User: What is the target, and where is the site?

Expert: The target is the addiction module toxin RelE from Bacillales, possibly just one domain of it. The site is a largely helical surface, with an adjoining strand and loop, that mixes aromatic and acidic side chains. The structures and all effects on binding described here are computed, not measured.

User: The binder is a nanobody, and each chain is numbered sequentially, not by an antibody scheme.

Target sequence: MSKQKYESEFHPKFFDTLDDATDHMTEEEFSMFYELFEHERKILEKNPYNNSRECKYGILREKGFRTMTFHSKLPKNGTGDMRIIFEVNEETKIVFYFAVGKRINERPRPADDIYSKAENMLKESQWNNN

Starting nanobody: QVQLVESGGGSVQAGGSLRLSCAASGQISSIFTVGWFRQAPGKEREGVAALLINYNFTYYADSVKGRFTVSLDNAKNTVYLQMNSLKPEDTALYYCAAADILAGRRLDPEKYKYWGQGTQVTVSA

Modelled complex:
């Protein structure tokens, strides 16, 4: 295994978003999800840019957030259904985990979509990207 | 499989401090979450704080935020609850508890599998 290069920090509500996304799962479903989630986090901590993208729109883009796609279960089919929204501080070498949740591609975008939740967190938390 | 032993309880006047300890033994490598709970006479048990060990992340009940701090000593397999600015309403029997899953609601006692016997904290006015 390559040495881990970045440290992790978590937004105060990050694990609330994780709970929201996994609340419906059985213990077995959660165990599988957790292994996939932790695998993706370790990839981010080695290189946060290789398997992620800048957020494209709105306040998440303006604030410089990135997003990574992953699958909530096996087998992996199509595009992953989950997103990790985070930012990177290169001065401190920290991956800052902002939110995690399910991408819901519906029109109009529902409140339960992860990007909707992340945008609301920015508005309500007065988070300023320190 | 996992044993939890609390210590450090006692009596203190309002405004004082105490540090509780929760020493874990047995098959502790499977523990994801450690929580602190309390129960006052005539009241339901309530969650005080939780530590998500793999993330070194803590969650606190609103009533104790800013006054209580959880920490972990990996070498001693011990979780601490530092209680500052104690109030008479903090008087309760304090329990530590552990879960071998990431508890979905971190202060939900139904998610915790292992429990200590408790240590009394009494705060006089």
């Amino acid at each position: 295994m390559s040495k881990q290069k970045y440290e992790s920090e978590f937004h105060p509500k990050f694990f609330d978003t994780l709970d929201d996304a996994t609340d419906h799962m059985t213990e077995e479903e959660f165990s599988m999800f957790y292994e996939l989630f932790e695998h993706e986090r370790k990839i981010l901590e080695k290189n946060p840019y290789n398997n992620s993208r800048e957020c494209k729109y709105g306040i998440l883009r303006e604030k410089g957030f990135r997003t990574m796609t992953f699958h909530s279960k096996l087998p992996k089919n199509g595009t992953g259904d989950m997103r990790i929204i985070f930012e990177v501080n290169e001065e401190t070498k920290i991956v800052f985990y902002f939110a995690v949740g399910k991408r819901i591609n519906e029109r109009p975008r529902p409140a339960d979509d992860i990007y909707s939740k992340a945008e609301n967190m920015l508005k309500e938390s007065q988070w300023n990207n320190n | 499989q996992v044993q939890l032993v609390e210590s450090g309880g006692g009596s203190v006047q309002a405004g004082g401090s105490l540090r509780l300890s929760c020493a874990a033994s047995g098959q502790i490598s499977s523990i994801f979450t450690v929580g602190w709970f309390r129960q006052a006479p005539g009241k339901e048990r309530e969650g005080v704080a939780a530590l998500l060990i793999n993330y070194n992340f803590t969650y606190y009940a609103d009533s104790v935020k800013g006054r209580f701090t959880v920490s972990l000593d990996n070498a001693k397999n011990t979780v601490y609850l530092q209680m500052n600015s104690l109030k008479p309403e903090d008087t309760a029997l304090y329990y530590c508890a552990a879960a071998d899953i990431l508890a979905g609601r971190r202060l939900d006692p139904e998610k915790y599998k292992y429990w200590g016997q408790g240590t009394q904290v009494t705060v006089s006015a």

Each trial is compared with the parent sequence, the best design so far. Should Gly104Ala, in the binder's CDR3, be considered a downgrade?

Expert: No, it is predicted to be essentially a lateral move. Glycine only grazes the target's Asp19, and so does alanine, so the added methyl group seems to find little to do. The parent sequence stays.

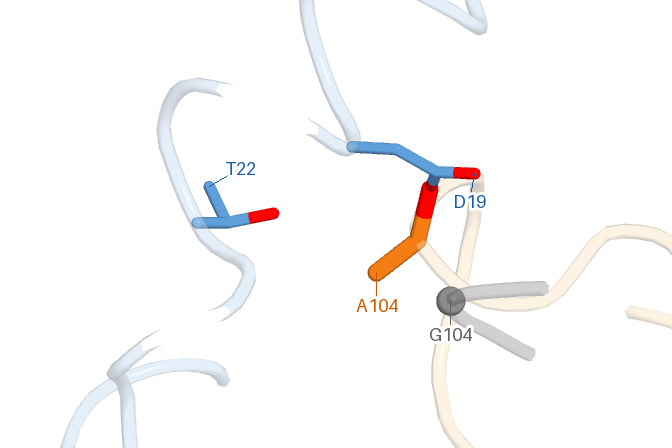
Gly104Ala near the target's Asp19 and Thr22, with the old side chain gray, the new one orange and target residues blue. Here and below, any dashes link polar atoms that lie close in one sampled model; the description keeps to bonds found in a majority of the models.

User: Any binding benefit from Phe32Leu + Asn54Asp, in CDR1 and CDR2?

Expert: Yes, a predicted benefit. Leucine packs against the target's Tyr34 as phenylalanine does, and aspartate keeps asparagine's hydrogen bond to that tyrosine. The binder's Tyr55 loses contact with the target's Arg41. These contacts don't explain the gain, and neither swap can be credited alone. Both enter the parent sequence.

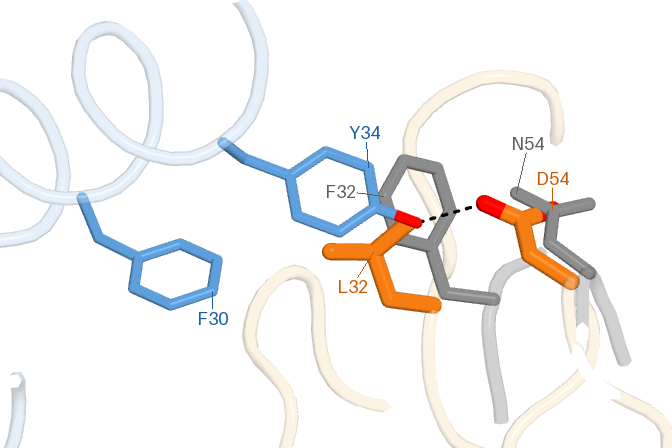
Phe32Leu + Asn54Asp beside the target's Phe30 and Tyr34.

User: Is Ile101Arg + Arg105Asp, both in CDR3, neutral for binding?

Expert: No, it is predicted to be detrimental. Arg101 keeps isoleucine's packing on the target's Phe30 and adds hydrogen bonds to the backbone of Thr22 and Met25. But Arg105's salt bridges to the target's Asp19 and Asp20 vanish, and Asp105 makes no lasting contact. Placing an acid beside acids may outweigh the gains, which include the binder's Arg106 reaching the target's Phe15. Neither swap is kept.

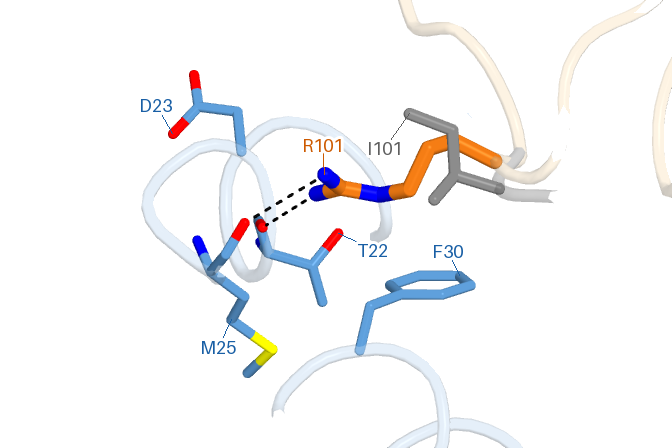
Ile101Arg with the target's Thr22, Asp23, Met25 and Phe30.

User: Is Leu32Val + Lys111Pro, in CDR1 and CDR3, a downgrade?

Expert: Yes, a large predicted downgrade, with no reliable binding arrangement. In the parent sequence, Leu32 rests against the target's Tyr34 and Lys111 forms a salt bridge with its Asp23. Valine has less reach, while proline removes the charge and constrains the backbone. Either could be responsible.

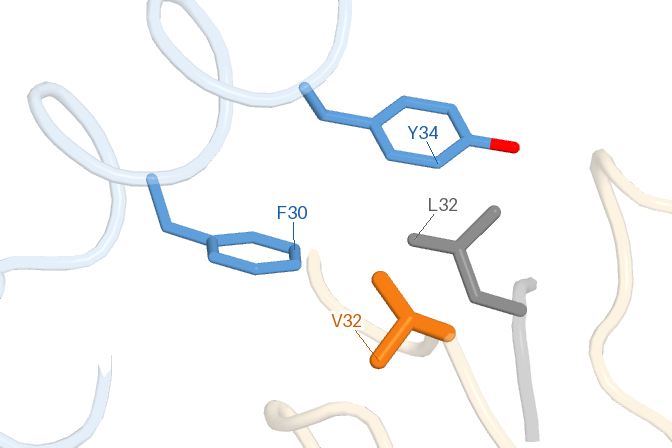
Leu32Val near the target's Phe30 and Tyr34.

User: Does binding gain anything from Leu52Glu + Asp100Gln, in CDR2 and CDR3?

Expert: Nothing. The pair is a severe predicted liability, and the complex becomes uncertain. Glutamine removes Asp100's negative charge near the target's Glu27, which should be harmless electrostatically. Glutamate, however, puts a charge where Leu52 packs on the target's Phe15. That is the likelier culprit, though it isn't isolated.

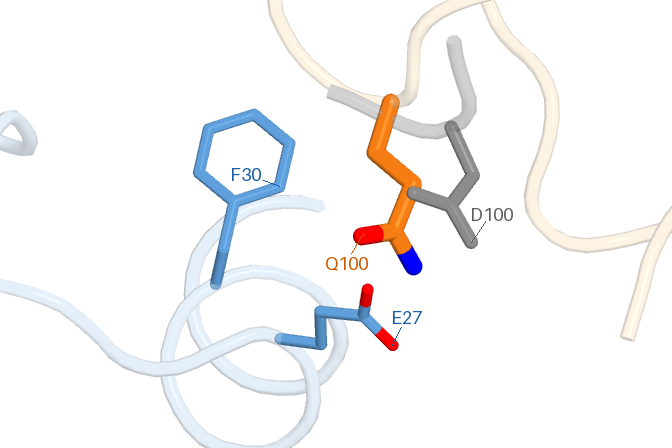
Asp100Gln near the target's Glu27 and Phe30.

User: Is Asp54Phe + Arg105Gln a neutral change?

Expert: No, it is predicted to be highly detrimental, leaving the nanobody without a dependable placement. Phenylalanine cannot make Asp54's hydrogen bond to the target's Tyr34, and glutamine cannot make Arg105's salt bridges to its Asp19 and Asp20. Either loss could matter.

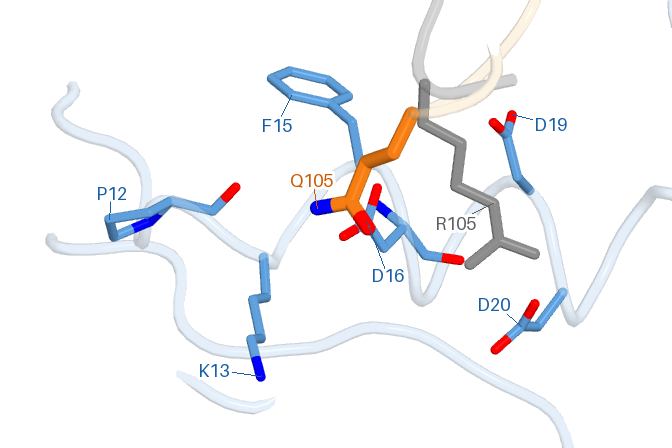
Arg105Gln laid onto the parent sequence's pose, near the target's Asp16, Asp19 and Asp20.

User: Should Tyr55Glu + Tyr59His, both in CDR2, count as a downgrade?

Expert: Yes, a steep one in the prediction, with no convincing complex. The binder's Tyr55 packs against the target's Phe10, Phe15, Tyr34 and Glu38, and hydrogen-bonds to Tyr34 and Glu38. Glutamate removes that ring and brings a like charge toward Glu38. The binder's Tyr59 merely brushes the target's Phe15 and Asp16, so position 55 is the stronger suspect.

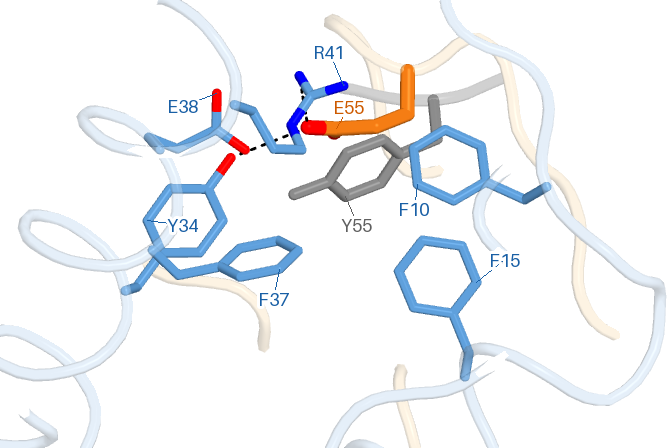
Tyr55Glu among the target's Phe10, Phe15, Tyr34 and Glu38.

User: Any benefit from Arg105Asn alone?

Expert: None. It is a major predicted liability, and no trustworthy arrangement emerges. Arginine lies against the target's Asp16 and Asp19 and pairs its charge with Asp19 and Asp20. Asparagine apparently offers nothing that replaces those contacts. This trial shows that position 105 matters on its own.

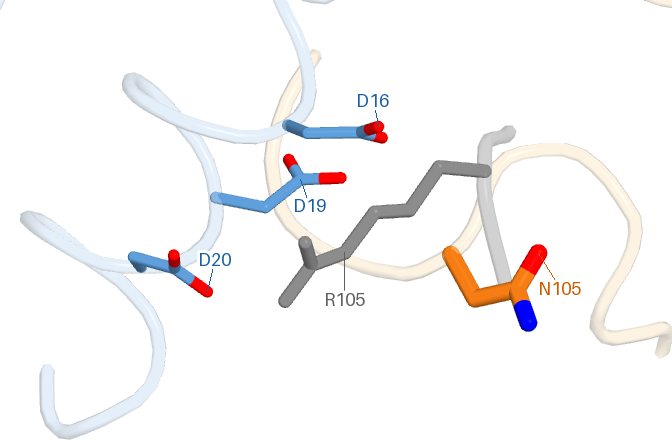
Arg105Asn beside the target's Asp16, Asp19 and Asp20.

User: Is Arg105Lys + Arg106Phe, in CDR3, neutral?

Expert: No, it is computed to be detrimental. Lysine keeps the positive charge but loses the salt bridges, only skimming the target's Asp16. Phe106 trades arginine's salt bridge with the target's Asp23 for packing on Phe15, and the binder's Tyr55 regains the target's Arg41. The new packing seemingly fails to repay the lost charge pairs, so the parent sequence stands.

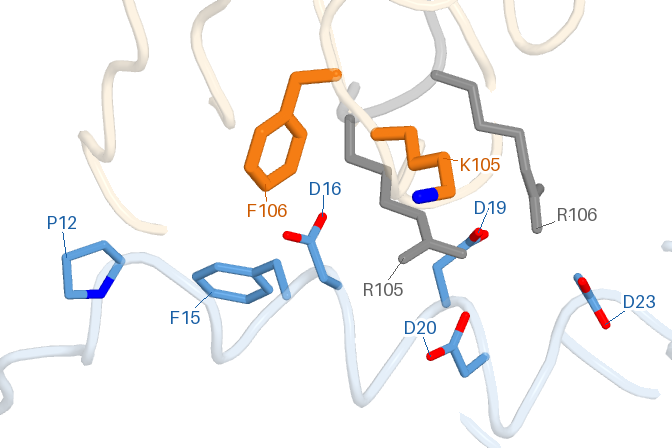
Arg105Lys + Arg106Phe with the target's Phe15, Asp16, Asp19, Asp20 and Asp23.

User: Is Asp100Asn a downgrade from the parent sequence?

Expert: No, a predicted upgrade. Aspartate holds a negative charge close to the target's Glu27. Asparagine is similar in size but uncharged, and it packs against Glu27 and hydrogen-bonds to it. A repulsion appears to become an attraction, and the swap joins the parent sequence.

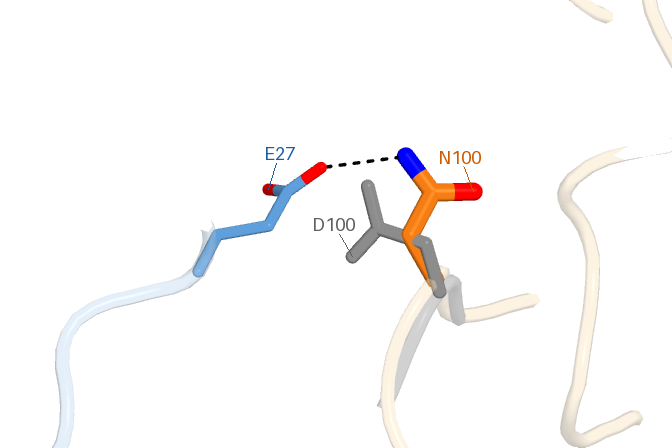
Asp100Asn beside the target's Glu27.

User: Any binding benefit from Ile101Arg + Gly104Ala?

Expert: No benefit and no harm are predicted. Isoleucine packs on the target's Glu27 and Phe30. Arginine keeps Phe30 and exchanges Glu27 for hydrogen bonds to the backbone of Thr22 and Met25. Ala104 lightly touches the target's Phe15 and Asp19, while the binder's Arg105 slips off Asp16. The parent sequence is unchanged. Since Arg101 is tolerated here, Asp105 probably caused the earlier loss when they were paired.

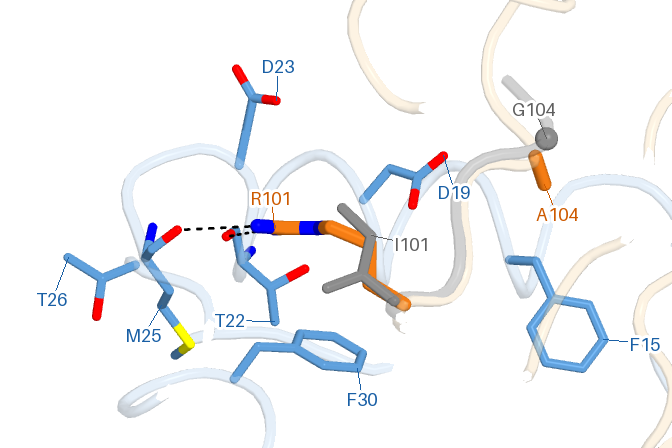
Ile101Arg + Gly104Ala with the target's Phe15, Asp19, Thr22, Met25 and Phe30.

User: Is Leu102Ile + Arg105Ser, both in CDR3, neutral as far as binding goes?

Expert: No, it is predicted to be beneficial. Isoleucine occupies the same hydrophobic patch as leucine, formed by the target's Phe15, Leu18, Phe30 and Tyr34. Serine gives up arginine's salt bridges but hydrogen-bonds to the target's Asp16 through both its side chain and its backbone. A small residue may let the loop sit closer, though the credit cannot be divided between the swaps. Both are carried forward, so a positive charge at 105 is evidently not essential.

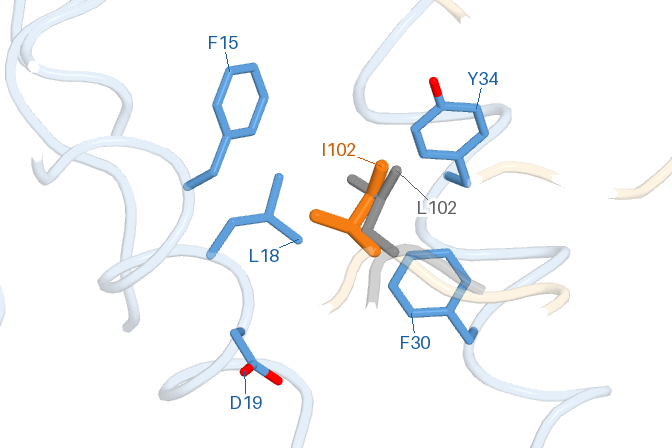
Leu102Ile among the target's Phe15, Leu18, Phe30 and Tyr34.

User: Should Gly104Ala + Ser105Asp be considered a downgrade?

Expert: Yes, a large predicted downgrade, with the binding geometry left unresolved. In the parent sequence, Gly104's backbone now hydrogen-bonds to the target's Asp19, next to Ser105's bonds with Asp16. Aspartate would probably be repelled by those acids. Alanine, though tolerated earlier, might also disturb this arrangement.

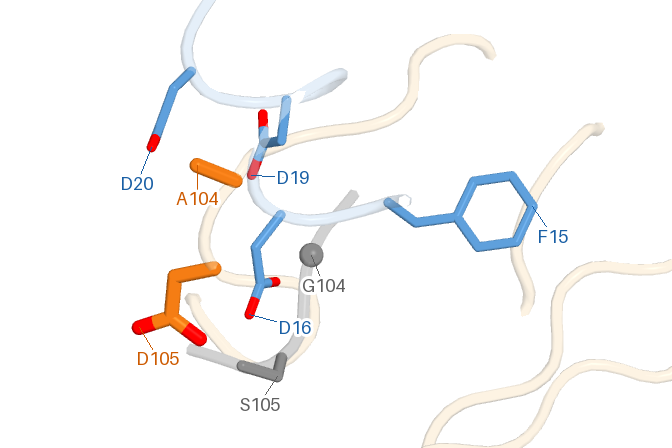
Gly104Ala + Ser105Asp laid onto the parent sequence's pose, near the target's Asp16, Asp19 and Asp20.

User: Does Ser105His bring any benefit?

Expert: None, it is a predicted liability. Histidine still hydrogen-bonds to the target's Asp16 and packs against Asp16 and Asp19, but serine's backbone hydrogen bond is gone. The ring may hold the loop's main chain away from the target. Serine stays.

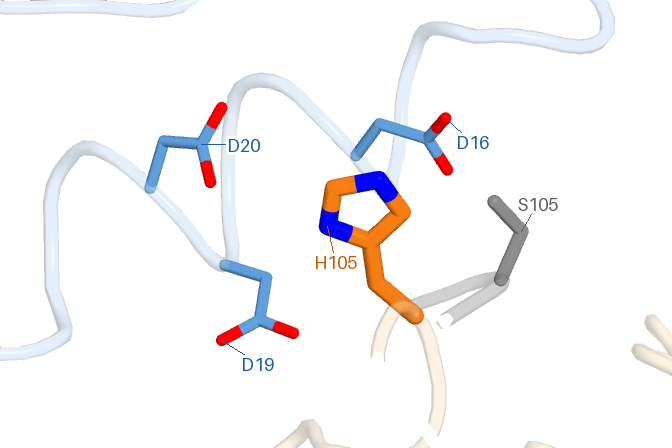
Ser105His beside the target's Asp16, Asp19 and Asp20.

User: Is Leu52Asn + Tyr55His, both in CDR2, a neutral change?

Expert: No, the prediction is far worse. Asn52 hardly reaches the target's Phe15, which leucine packs against. His55 keeps the hydrogen bonds to the target's Tyr34 and Glu38 and the packing on Phe10 and Phe15, but no longer packs on Tyr34 or Glu38. This suggests that hydrogen bonds cannot stand in for close packing here.

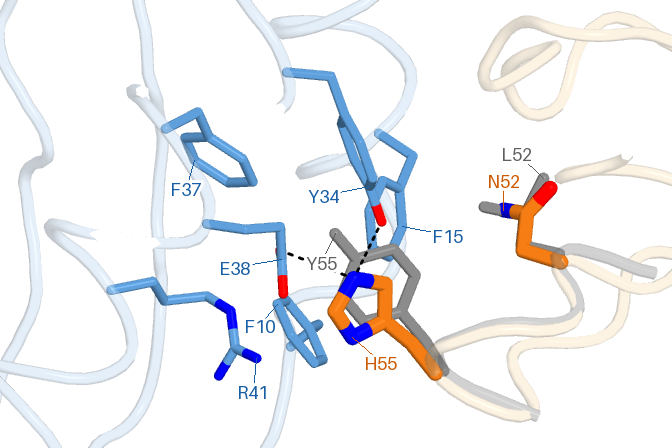
Leu52Asn + Tyr55His with the target's Phe10, Phe15, Tyr34 and Glu38.

User: Is Leu52Asn + Asn100Asp a downgrade?

Expert: Yes, a severe predicted one, and the nanobody's position becomes uncertain. A polar side chain replaces the leucine against the target's Phe15, and a negative charge returns beside its Glu27. Earlier designs keep a defined complex with Asp100, so Asn52 probably contributes.

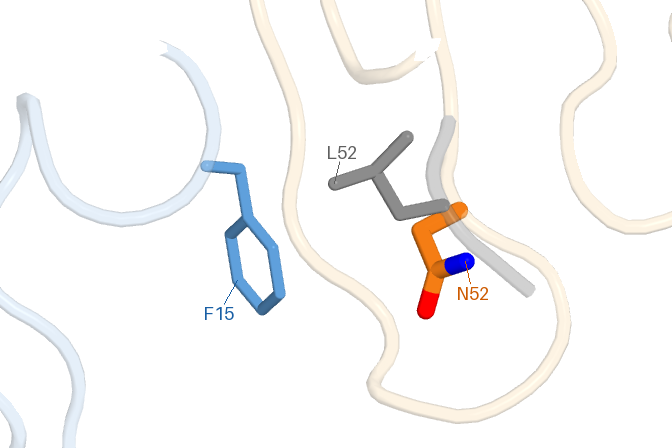
Leu52Asn laid onto the parent sequence's pose, near the target's Phe15.

User: Any binding benefit from Asp54Glu + Phe57Leu, both in CDR2?

Expert: None. It is a large predicted liability. The longer Glu54 loses aspartate's hydrogen bond to the target's Tyr34 and only grazes it. Leu57 still packs on the target's Phe10 and Phe15 but misses Pro12, which phenylalanine covers. A new salt bridge from the binder's Arg106 to the target's Asp16 doesn't compensate. Exact length and shape seem to matter, at one position or both.

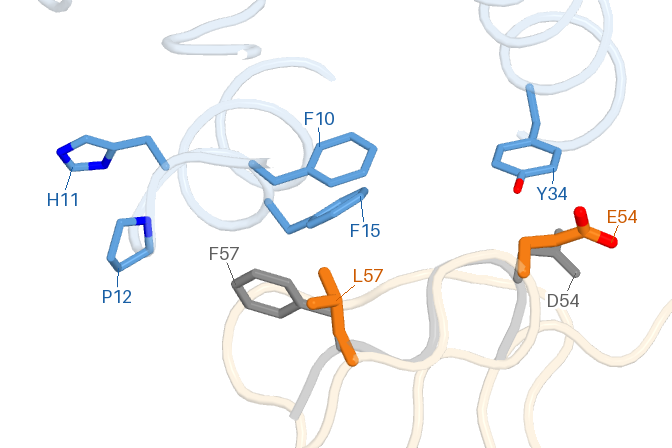
Asp54Glu + Phe57Leu with the target's Phe10, Pro12, Phe15 and Tyr34.

User: Which design is best overall?

Expert: The one carrying Phe32Leu + Asn54Asp + Asp100Asn + Leu102Ile + Arg105Ser. It is predicted to bind far better than the starting nanobody, with a confidently modelled interface.

Final sequence: QVQLVESGGGSVQAGGSLRLSCAASGQISSILTVGWFRQAPGKEREGVAALLIDYNFTYYADSVKGRFTVSLDNAKNTVYLQMNSLKPEDTALYYCAAANIIAGSRLDPEKYKYWGQGTQVTVSA

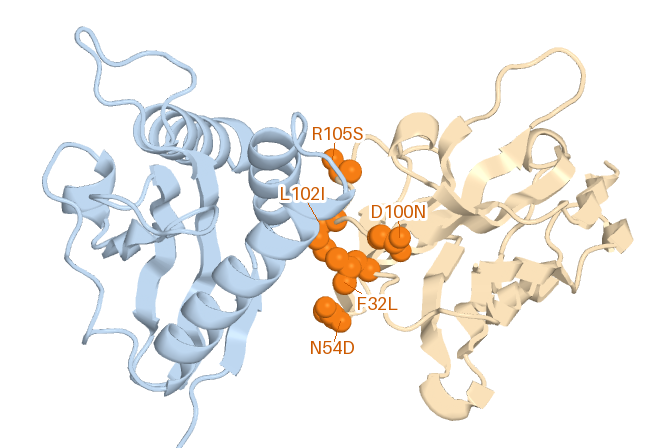
The whole final complex, with the target pale blue, the binder pale orange and side chains that differ from the start as orange spheres.

User: What does this target want from a binder?

Expert: The predictions favor close packing on its hydrophobic patch. The binder's Leu52, Tyr55, Phe57 and Ile102 converge on the target's Phe15, while Leu32 and Ile101 lie against its Phe30. That points to aliphatic side chains at 32, 52 and 102 and large aromatic rings at 55 and 57, with 101 also accepting arginine. The target's Tyr34 takes hydrogen bonds from the binder's Tyr55 and a short polar residue at 54.

Along the target's acidic edge, the predictions favor uncharged asparagine at binder position 100 beside Glu27, and Gly104 and Ser105 hydrogen-bonding to Asp19 and Asp16. The binder's Lys111 adds salt bridges to the target's Asp19 and Asp23, and its Lys113 pairs with Glu27.

They disfavor aspartate at binder position 100, and asparagine or histidine at 105. On the weaker evidence of paired swaps, they also disfavor acids at 55 or 105, polar residues at 52, larger side chains at 54, and shrinking the rings at 55 and 57.